# Antibody Fv variants against an addiction module antitoxin

The target was an addiction module antitoxin from Pseudomonadota, possibly just one domain of it: MNEPLLDYDPASALRDPQAIALFMADAFETGDAGYIAKALGVVARAKGMTELAHETGLSREQLYRSFSEKGNPTLKTLLAVMRALGLDMTARVHGAS

The starting Fv, numbered sequentially along each chain: VH: QVQLVQSGAEVRKPGASVTVSCKTSGYTFTDHDIVWVRQAPGQGLEWMGVINPNSGITYFAQKFKGRVTLTRDTSTSTVFMELSSLRSDDTAIYYCARIVLYVIRGRIFTSFDFWGQGTLVTVSS VL: DIVMTQSPLSLPVTPGEAASISCRSSQSLLEIEGYNALDWYLQKPGQSPQLLIYLASERYTGVPHRFSGSGSGTEFTLKISRVEAEDVGVYYCMQSRRNFTFGQGTKVEIK

A model of the two together, with the target as the first chain:
Amino acid sequence: MNEPLLDYDPASALRDPQAIALFMADAFETGDAGYIAKALGVVARAKGMTELAHETGLSREQLYRSFSEKGNPTLKTLLAVMRALGLDMTARVHGAS
Amino acid sequence: QVQLVQSGAEVRKPGASVTVSCKTSGYTFTDHDIVWVRQAPGQGLEWMGVINPNSGITYFAQKFKGRVTLTRDTSTSTVFMELSSLRSDDTAIYYCARIVLYVIRGRIFTSFDFWGQGTLVTVSS
Amino acid sequence: DIVMTQSPLSLPVTPGEAASISCRSSQSLLEIEGYNALDWYLQKPGQSPQLLIYLASERYTGVPHRFSGSGSGTEFTLKISRVEAEDVGVYYCMQSRRNFTFGQGTKVEIK
């Protein structure tokens, strides 16, 4: 059975730490929890879900659910995943440039 | 220093296959996708396919689907392009290039920032 | 597939004069406001292509300021404000909005 030809998906190359940080910073600036969860899912899939599951202690199924548009990961889950992706969390004053 | 070094020129007869290698250095091999681009004599550039060296997932231009195989060896930081069922119009210089990302407001843009030196493949009866 | 059309295909220039190369796409390359998935590459004689401009207007590291890119949507221009002998070669635009397509190339040479 012939499979359709897939277009190149550049998100697959989103593994460089600086690119990941910029991608996630843009997502966090939206303030939209669903969009942020989805954006983390993009980065997680690019780095590898099996590896991430091992590093965080979560099942692959939990990671897929947590980082879908309807996902609502706990703060602990979010921090564990960000750490595994090589990201730190910080804060800045709202509206600052 | 980022470098992509390709294998040497090849001569083949129609119907044969050829493999071109692209050895990378100066960066983390699995952090960047690799594109293959060819240039027939006196002609422009056309993409052939992309490999994700981390996952091994590949993407192909429609023109080359079924004839191009892309593989990699992470232990040597090398990607390979095999073109099968060669025709005389496959005579070209074949390039590998590194894909770099630019992230703007959650959107991803790609460019080819480093290129191999090119490999001439000649297909003649 | 997105088709890229360059003009002119050949551009003889006198050193010190300006040069302008046009690139048109069959579909919009505007991904988000202000950002187009369009690159310019230079292939000097006997060399591999090299990246000059990305995002339609951003100069790649080490590219002289005499090179400037402009345009949005479907029409793009590369300008060289004062052509130097080292600028000879073939210039290609490339879209990356959906897969990759190069223009036919514009050969710039000294007359």

All structures and binding outcomes here were computational predictions, with no measured affinities behind them.

## 1. VH L101R, G106R and I108V

All three mutations fell in CDR-H3. VH L101 had packed against target A13 and L14, the VH G106 backbone had hydrogen-bonded to target D26, and VH I108 had rested on target P10, A11, L14 and F23.

Predicted binding was much weaker, and the starting design remained the baseline. The variant could not be placed reliably on the target, so its contacts were unknown. Putting a charge on a hydrophobic patch, losing glycine's flexibility and shrinking a well-packed side chain were all plausible costs, but they could not be separated.

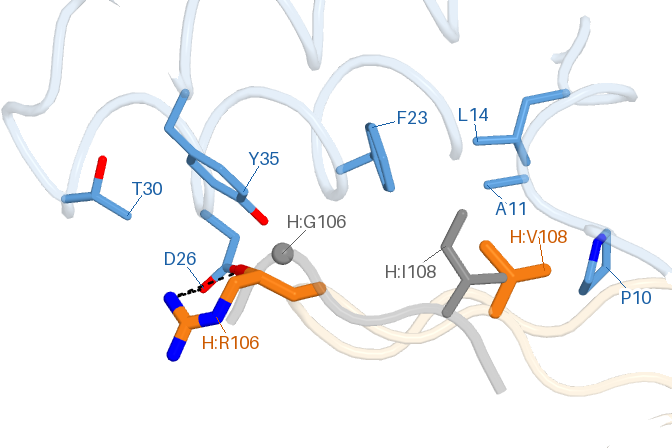
VH I108V and G106R near target P10, A11, L14, F23 and D26, with old side chains in gray, new ones in orange and target residues in blue. Here and below, any dashes link polar atoms that lie close in one sampled model; the text follows the consensus of the predictions, so the two can differ.

## 2. VH V103I

VH V103, in CDR-H3, had sat against a helical surface formed by target A19, L22 and F23.

Isoleucine was predicted to be helpful, and this variant became the baseline. VH I103 packed on target L22 and F23. It gained no new partners, so the benefit may have come from a snugger fit: isoleucine keeps valine's branched shape while adding one carbon.

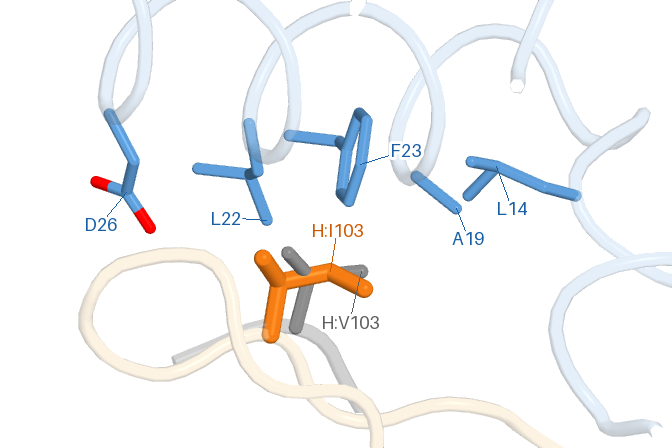
VH V103I with target L14, A19, L22, F23 and D26.

## 3. VL E58K

This mutation reversed a charge in CDR-L2, where VL E58 had made no consistent contact with the target.

Predicted affinity decreased, so the glutamate stayed. The lysine made no lasting contact either, leaving the result unexplained by the interface.

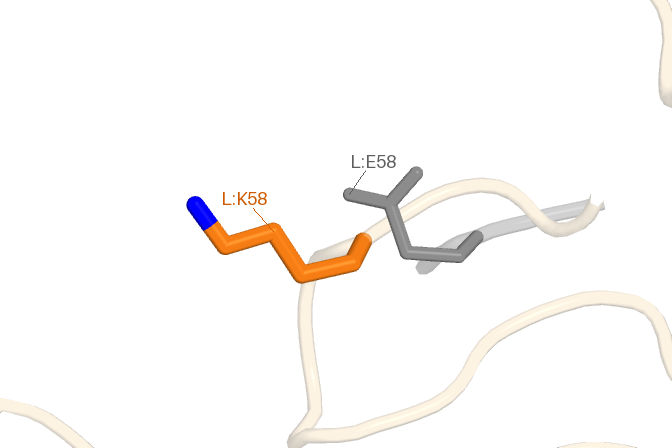
VL E58K, with no target residue near enough to draw.

## 4. VH N54D

VH N54, in CDR-H2, had packed against target R15, a loop residue.

The aspartate variant was expected to be a weaker binder and was dropped. VH D54 kept the packing and formed a salt bridge with target R15, but VH I103 lost its contact with target L22. Exposed salt bridges often barely repay the cost of taking water away from their charges, and this one may not have offset the lost hydrophobic packing.

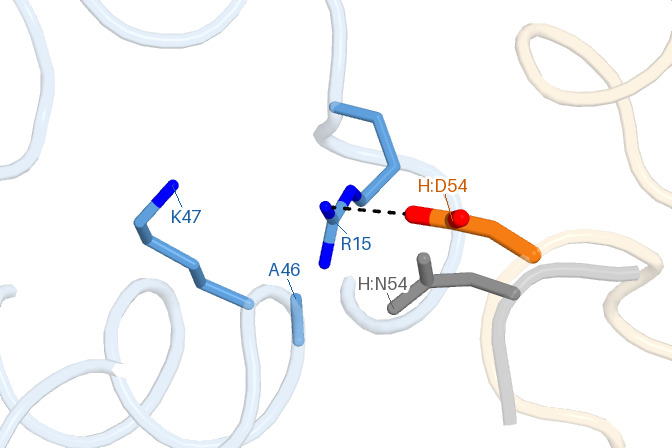
VH N54D with target R15, A46 and K47.

## 5. VL R98N

In CDR-L3, VL R98 had lain against target D7 and formed a salt bridge with it.

Asparagine was predicted to be harmless, though no improvement, and the baseline kept its arginine. VL N98 hydrogen-bonded to target D7 instead. Apparently a neutral polar partner could serve this aspartate about as well as a positive one.

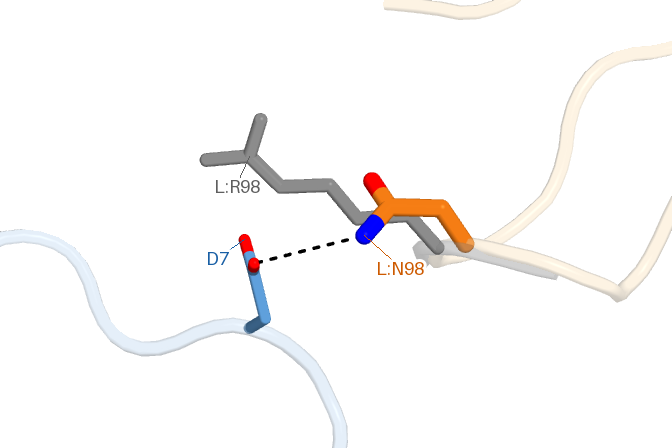
VL R98N beside target D7.

## 6. VH P53N

VH P53, in CDR-H2, had only grazed target R15.

The mutation was predicted to be very harmful and was discarded. VH N53 was just as marginal a contact, while VH D33 stopped packing on target A13. Proline restricts the backbone, so its value may have lain in shaping the loop between VH N52 and N54, both of which contacted the target in the starting design.

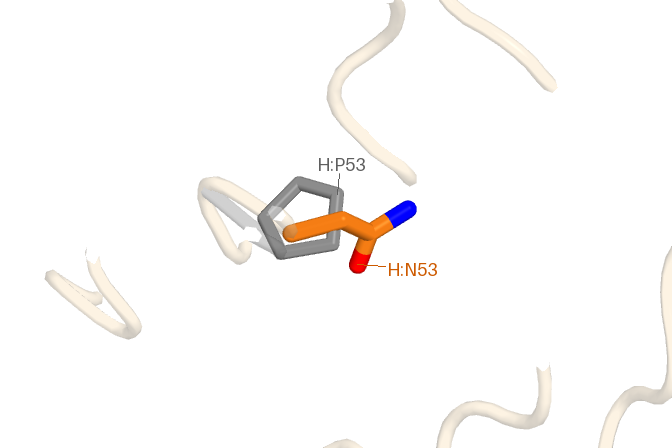
VH P53N, with the old binder overlaid on the new pose and no target residue close enough to show.

## 7. VL N99W

VL N99, in CDR-L3, had packed against target D7 and hydrogen-bonded to both that residue and the backbone of target Y8.

With tryptophan, predicted affinity decreased sharply, and the baseline was unchanged. No trustworthy binding pose emerged. A large rigid ring probably could not reproduce the close polar fit of asparagine's small amide against this target loop.

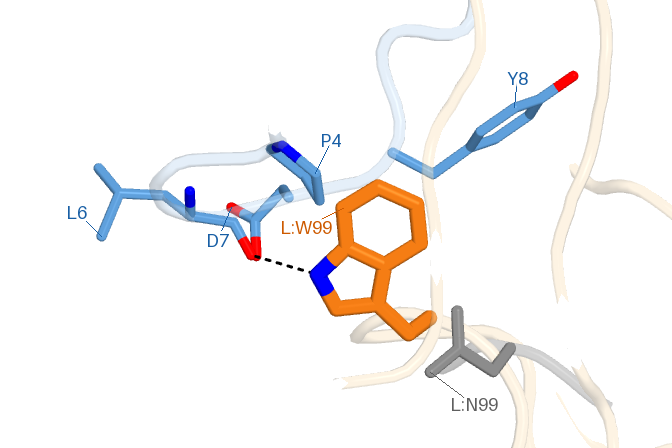
VL N99W with target P4, L6, D7 and Y8.

## 8. VH I103F

VH I103 had been packing against target L22 and F23.

Predicted binding was weaker with phenylalanine, so isoleucine was retained. VH F103 touched target L14 and F23 but no longer L22. VH R105 picked up packing on target Y35, and VH R107 came near the like charge of target K38. In CDR-H1, VH D31 moved away from target D16 and VH D33 lost target A13. These scattered changes suggested that the ring shifted the pose, and that the site suited a branched aliphatic side chain better than a larger aromatic one.

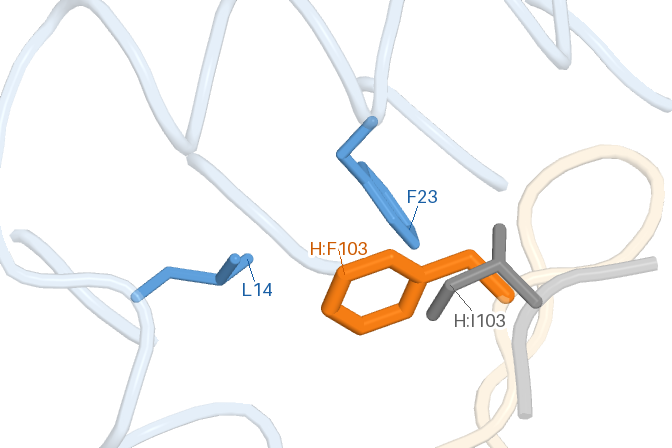
VH I103F with target L14 and F23, the old binder overlaid on the new pose.

## 9. VH P53M, L101I and G106Y

Before these mutations, VH P53 had brushed target R15, VH L101 had packed on target A13 and L14, and the VH G106 backbone had hydrogen-bonded to target D26.

The combination was expected to be a weaker binder and was not kept. VH M53 still only brushed target R15, and VH I101 hardly reached target A13. VH Y106 packed on target Y35, K38 and A39, with VH R105 also engaging target Y35 and VH N52 gaining a hydrogen bond to target S12. However, both backbone hydrogen bonds to target D26, from VH 105 and 106, disappeared, as did the packing of VH I103 on target L22 and VH D31 on target D16. CDR-H3 seemed to have traded its original grip for a poorer one, though no single mutation could be blamed.

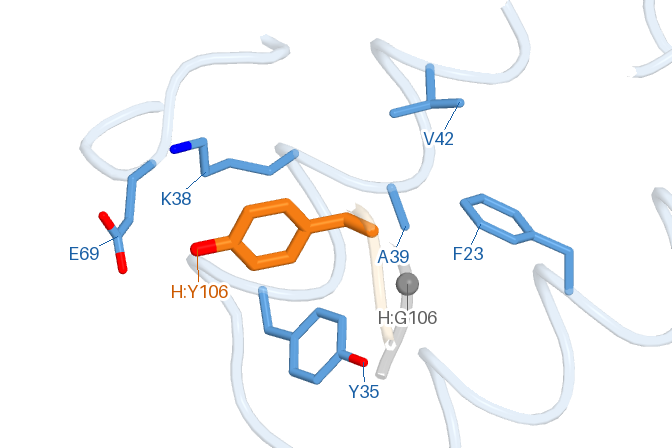
VH G106Y with target F23, Y35, K38 and A39, the old binder overlaid on the new pose.

## 10. VH H32Y, VH F109L and VL L30H

VH H32, in CDR-H1, had made only glancing contact with target R15 and D16. Neither VH F109 in CDR-H3 nor VL L30 in CDR-L1 had touched the target consistently.

Predicted affinity increased, and all three mutations entered the baseline. VH Y32 still only skimmed target R15 and D16, and the other two new residues made no stable contact. The contacts explained neither the gain nor which mutation supplied it.

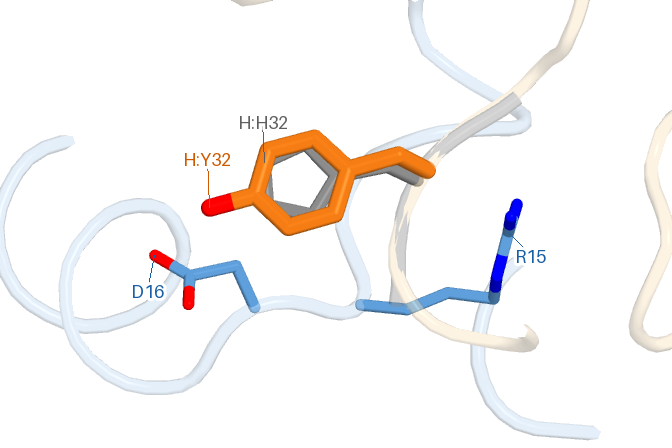
VH H32Y beside target R15 and D16.

## 11. VH S111G

VH S111, toward the end of CDR-H3, had no persistent contact with the target.

The glycine variant was expected to be a stronger binder and took over as the baseline. VH G111 made no contact itself, but neighboring VH T110 regained the packing on target P10 seen in the starting design, while VH D33 lost a hydrogen bond to target S12. Extra backbone freedom may have let CDR-H3 settle more comfortably.

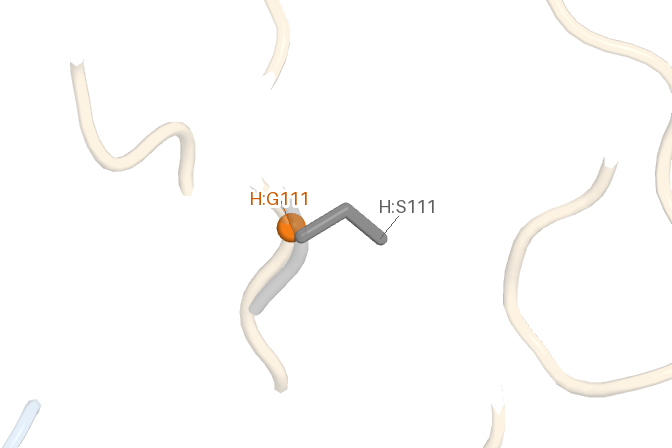
VH S111G, with no target residue within drawing range.

## 12. VH T110V

VH T110, in CDR-H3, had rested against target P10.

Valine left predicted binding essentially unchanged, and threonine stayed in the baseline. VH V110 packed on the same proline. The two side chains are nearly the same shape, so this contact probably depended on shape more than on the hydroxyl.

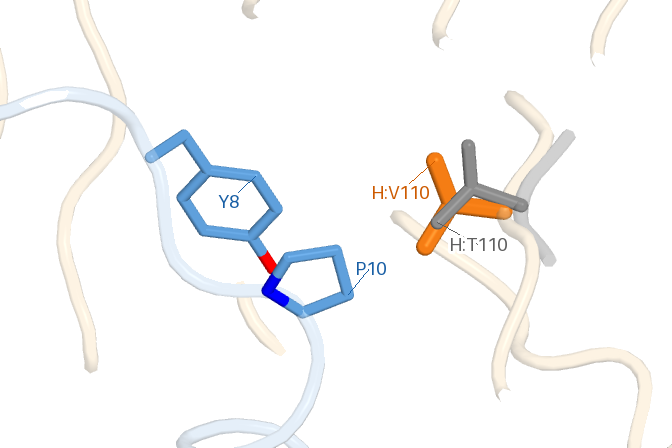
VH T110V with target Y8 and P10.

## 13. VL N99Y

In the baseline, VL N99 still packed on target D7 and hydrogen-bonded to it and to the target Y8 backbone.

Tyrosine was predicted to be severely harmful and was rejected. VL Y99 packed on target D7 and Y8 and hydrogen-bonded to the backbone of target L6 and D7, but asparagine's original hydrogen bonds were gone. VH N52 gained a bond to the target S12 backbone, while packing was lost between VL R98 and target D7, VH Q62 and target L5, and VH D33 and target A13. As with tryptophan, aromatic bulk appeared to disturb a site suited to a small polar residue.

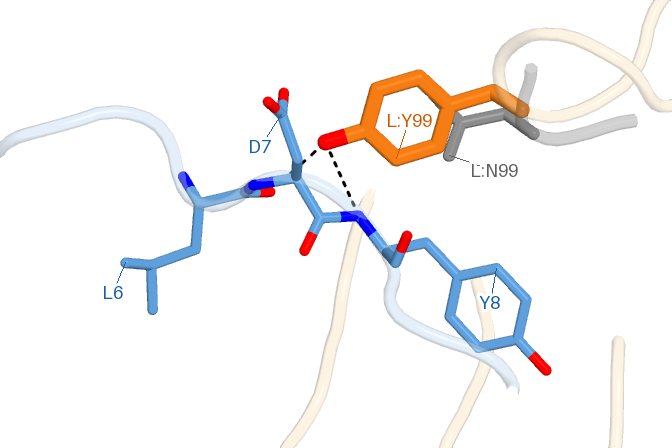
VL N99Y with target L6, D7 and Y8.

## 14. VL G34D

VL G34, in CDR-L1, had made no regular contact with the target.

The mutation was predicted to be harmless but brought no gain, so it was not carried forward. VL D34 also stayed clear of the target, which probably explained why the added charge mattered so little.

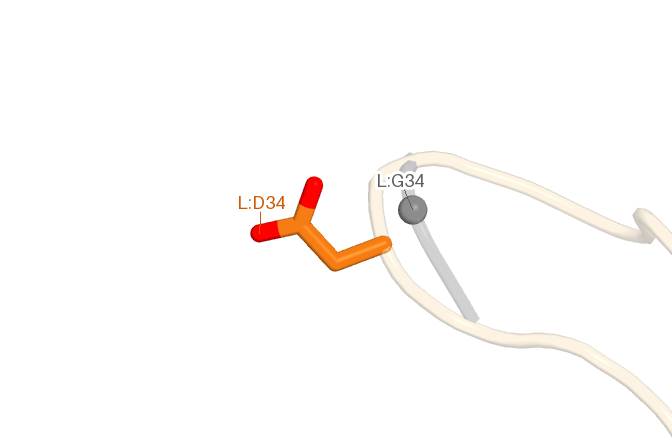
VL G34D, with no target residue close enough to appear.

## 15. VH Y32S, V50L and L101I

In the current baseline, VH Y32 packed against target D16 and hydrogen-bonded to it. VH V50, in CDR-H2, touched target Y8, and VH L101 covered target A13 and L14.

Predicted binding was weaker, and none of the three was adopted. VH S32 lost target D16 and only grazed R15, while VH L50 still packed on target Y8. VH I101 kept target A13 but lost L14, and VH D33 lost target A13. Serine's short reach and isoleucine's different branching were both reasonable suspects. VH I101 had also missed target L14 in variant 9, but neither variant tested it alone.

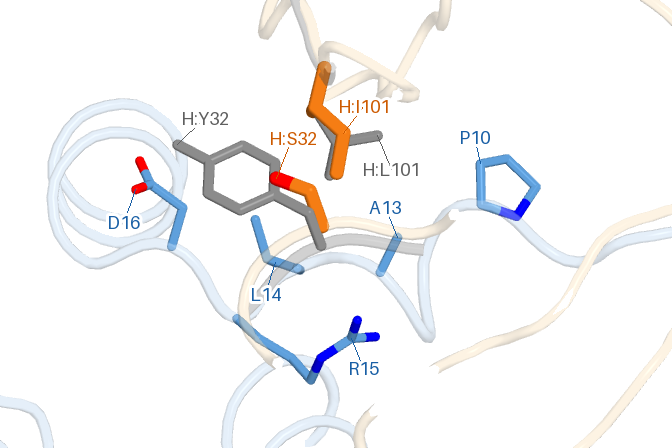
VH L101I and Y32S with target P10, A13, L14, R15 and D16.

## 16. VL E58K

The charge reversal from variant 3 was applied to the updated baseline, in which VL E58 still had no consistent target contact.

Predicted affinity decreased steeply, and the glutamate was kept. VL K58 made no contact, yet VH Y32 lost its hydrogen bond and packing with target D16, and VH D31 lost its packing on target R15. VH N52 gained a hydrogen bond to the target S12 backbone. Losses in both backgrounds suggested an indirect effect, perhaps on electrostatics or loop arrangement, but the mechanism remained unclear.

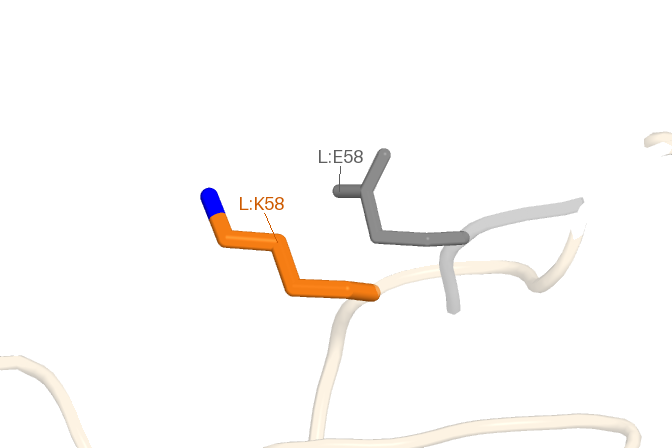
VL E58K, with no target residue near enough to be shown.

## The best design

Variant 11 was the overall best, carrying VH H32Y, V103I, F109L and S111G together with VL L30H. It was expected to be a much stronger binder than the starting Fv, although its modelled interface was only moderately confident.

Its sequence was: VH: QVQLVQSGAEVRKPGASVTVSCKTSGYTFTDYDIVWVRQAPGQGLEWMGVINPNSGITYFAQKFKGRVTLTRDTSTSTVFMELSSLRSDDTAIYYCARIVLYIIRGRILTGFDFWGQGTLVTVSS VL: DIVMTQSPLSLPVTPGEAASISCRSSQSLHEIEGYNALDWYLQKPGQSPQLLIYLASERYTGVPHRFSGSGSGTEFTLKISRVEAEDVGVYYCMQSRRNFTFGQGTKVEIK

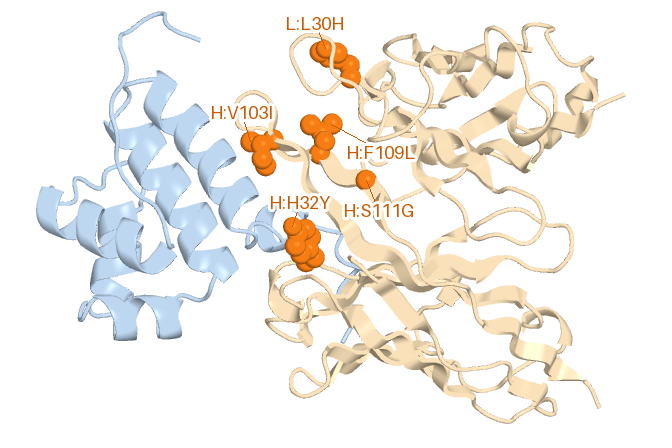
The whole final complex, with the target in pale blue, the binder in pale orange and side chains that differ from the start as orange spheres.

## What the predictions favored against this target

The predictions favored aliphatic CDR-H3 side chains on the target's hydrophobic surface: VH L101 on target A13 and L14, VH I103 on target A19, L22 and F23, and VH I108 on target P10, A11 and F23. Isoleucine outperformed both valine and phenylalanine at VH 103, while threonine and valine served equally at VH 110. The best design also kept backbone hydrogen bonds from VH R105 and G106 to target D26.

Target Y8 was surrounded by VH D33, V50, Y59 and I99 and VL F100. Beside it, target D7 and the Y8 backbone were best served by the small amide of VL N99, whereas either arginine or asparagine suited VL 98. Target R15 and D16 were held by VH T30 through Y32, with VH D33 forming a salt bridge to target R15 and VH N52 and N54 also contacting it. Away from direct contact, the predictions favored glycine at VH 111 and keeping VH P53 and VL E58.

The changes to avoid, by these predictions, were aromatic bulk at VL 99 or VH 103, lysine at VL 58, asparagine at VH 53 and aspartate at VH 54, despite its extra salt bridge. Replacing VH L101 or G106 also looked risky, although those positions were only ever changed alongside others.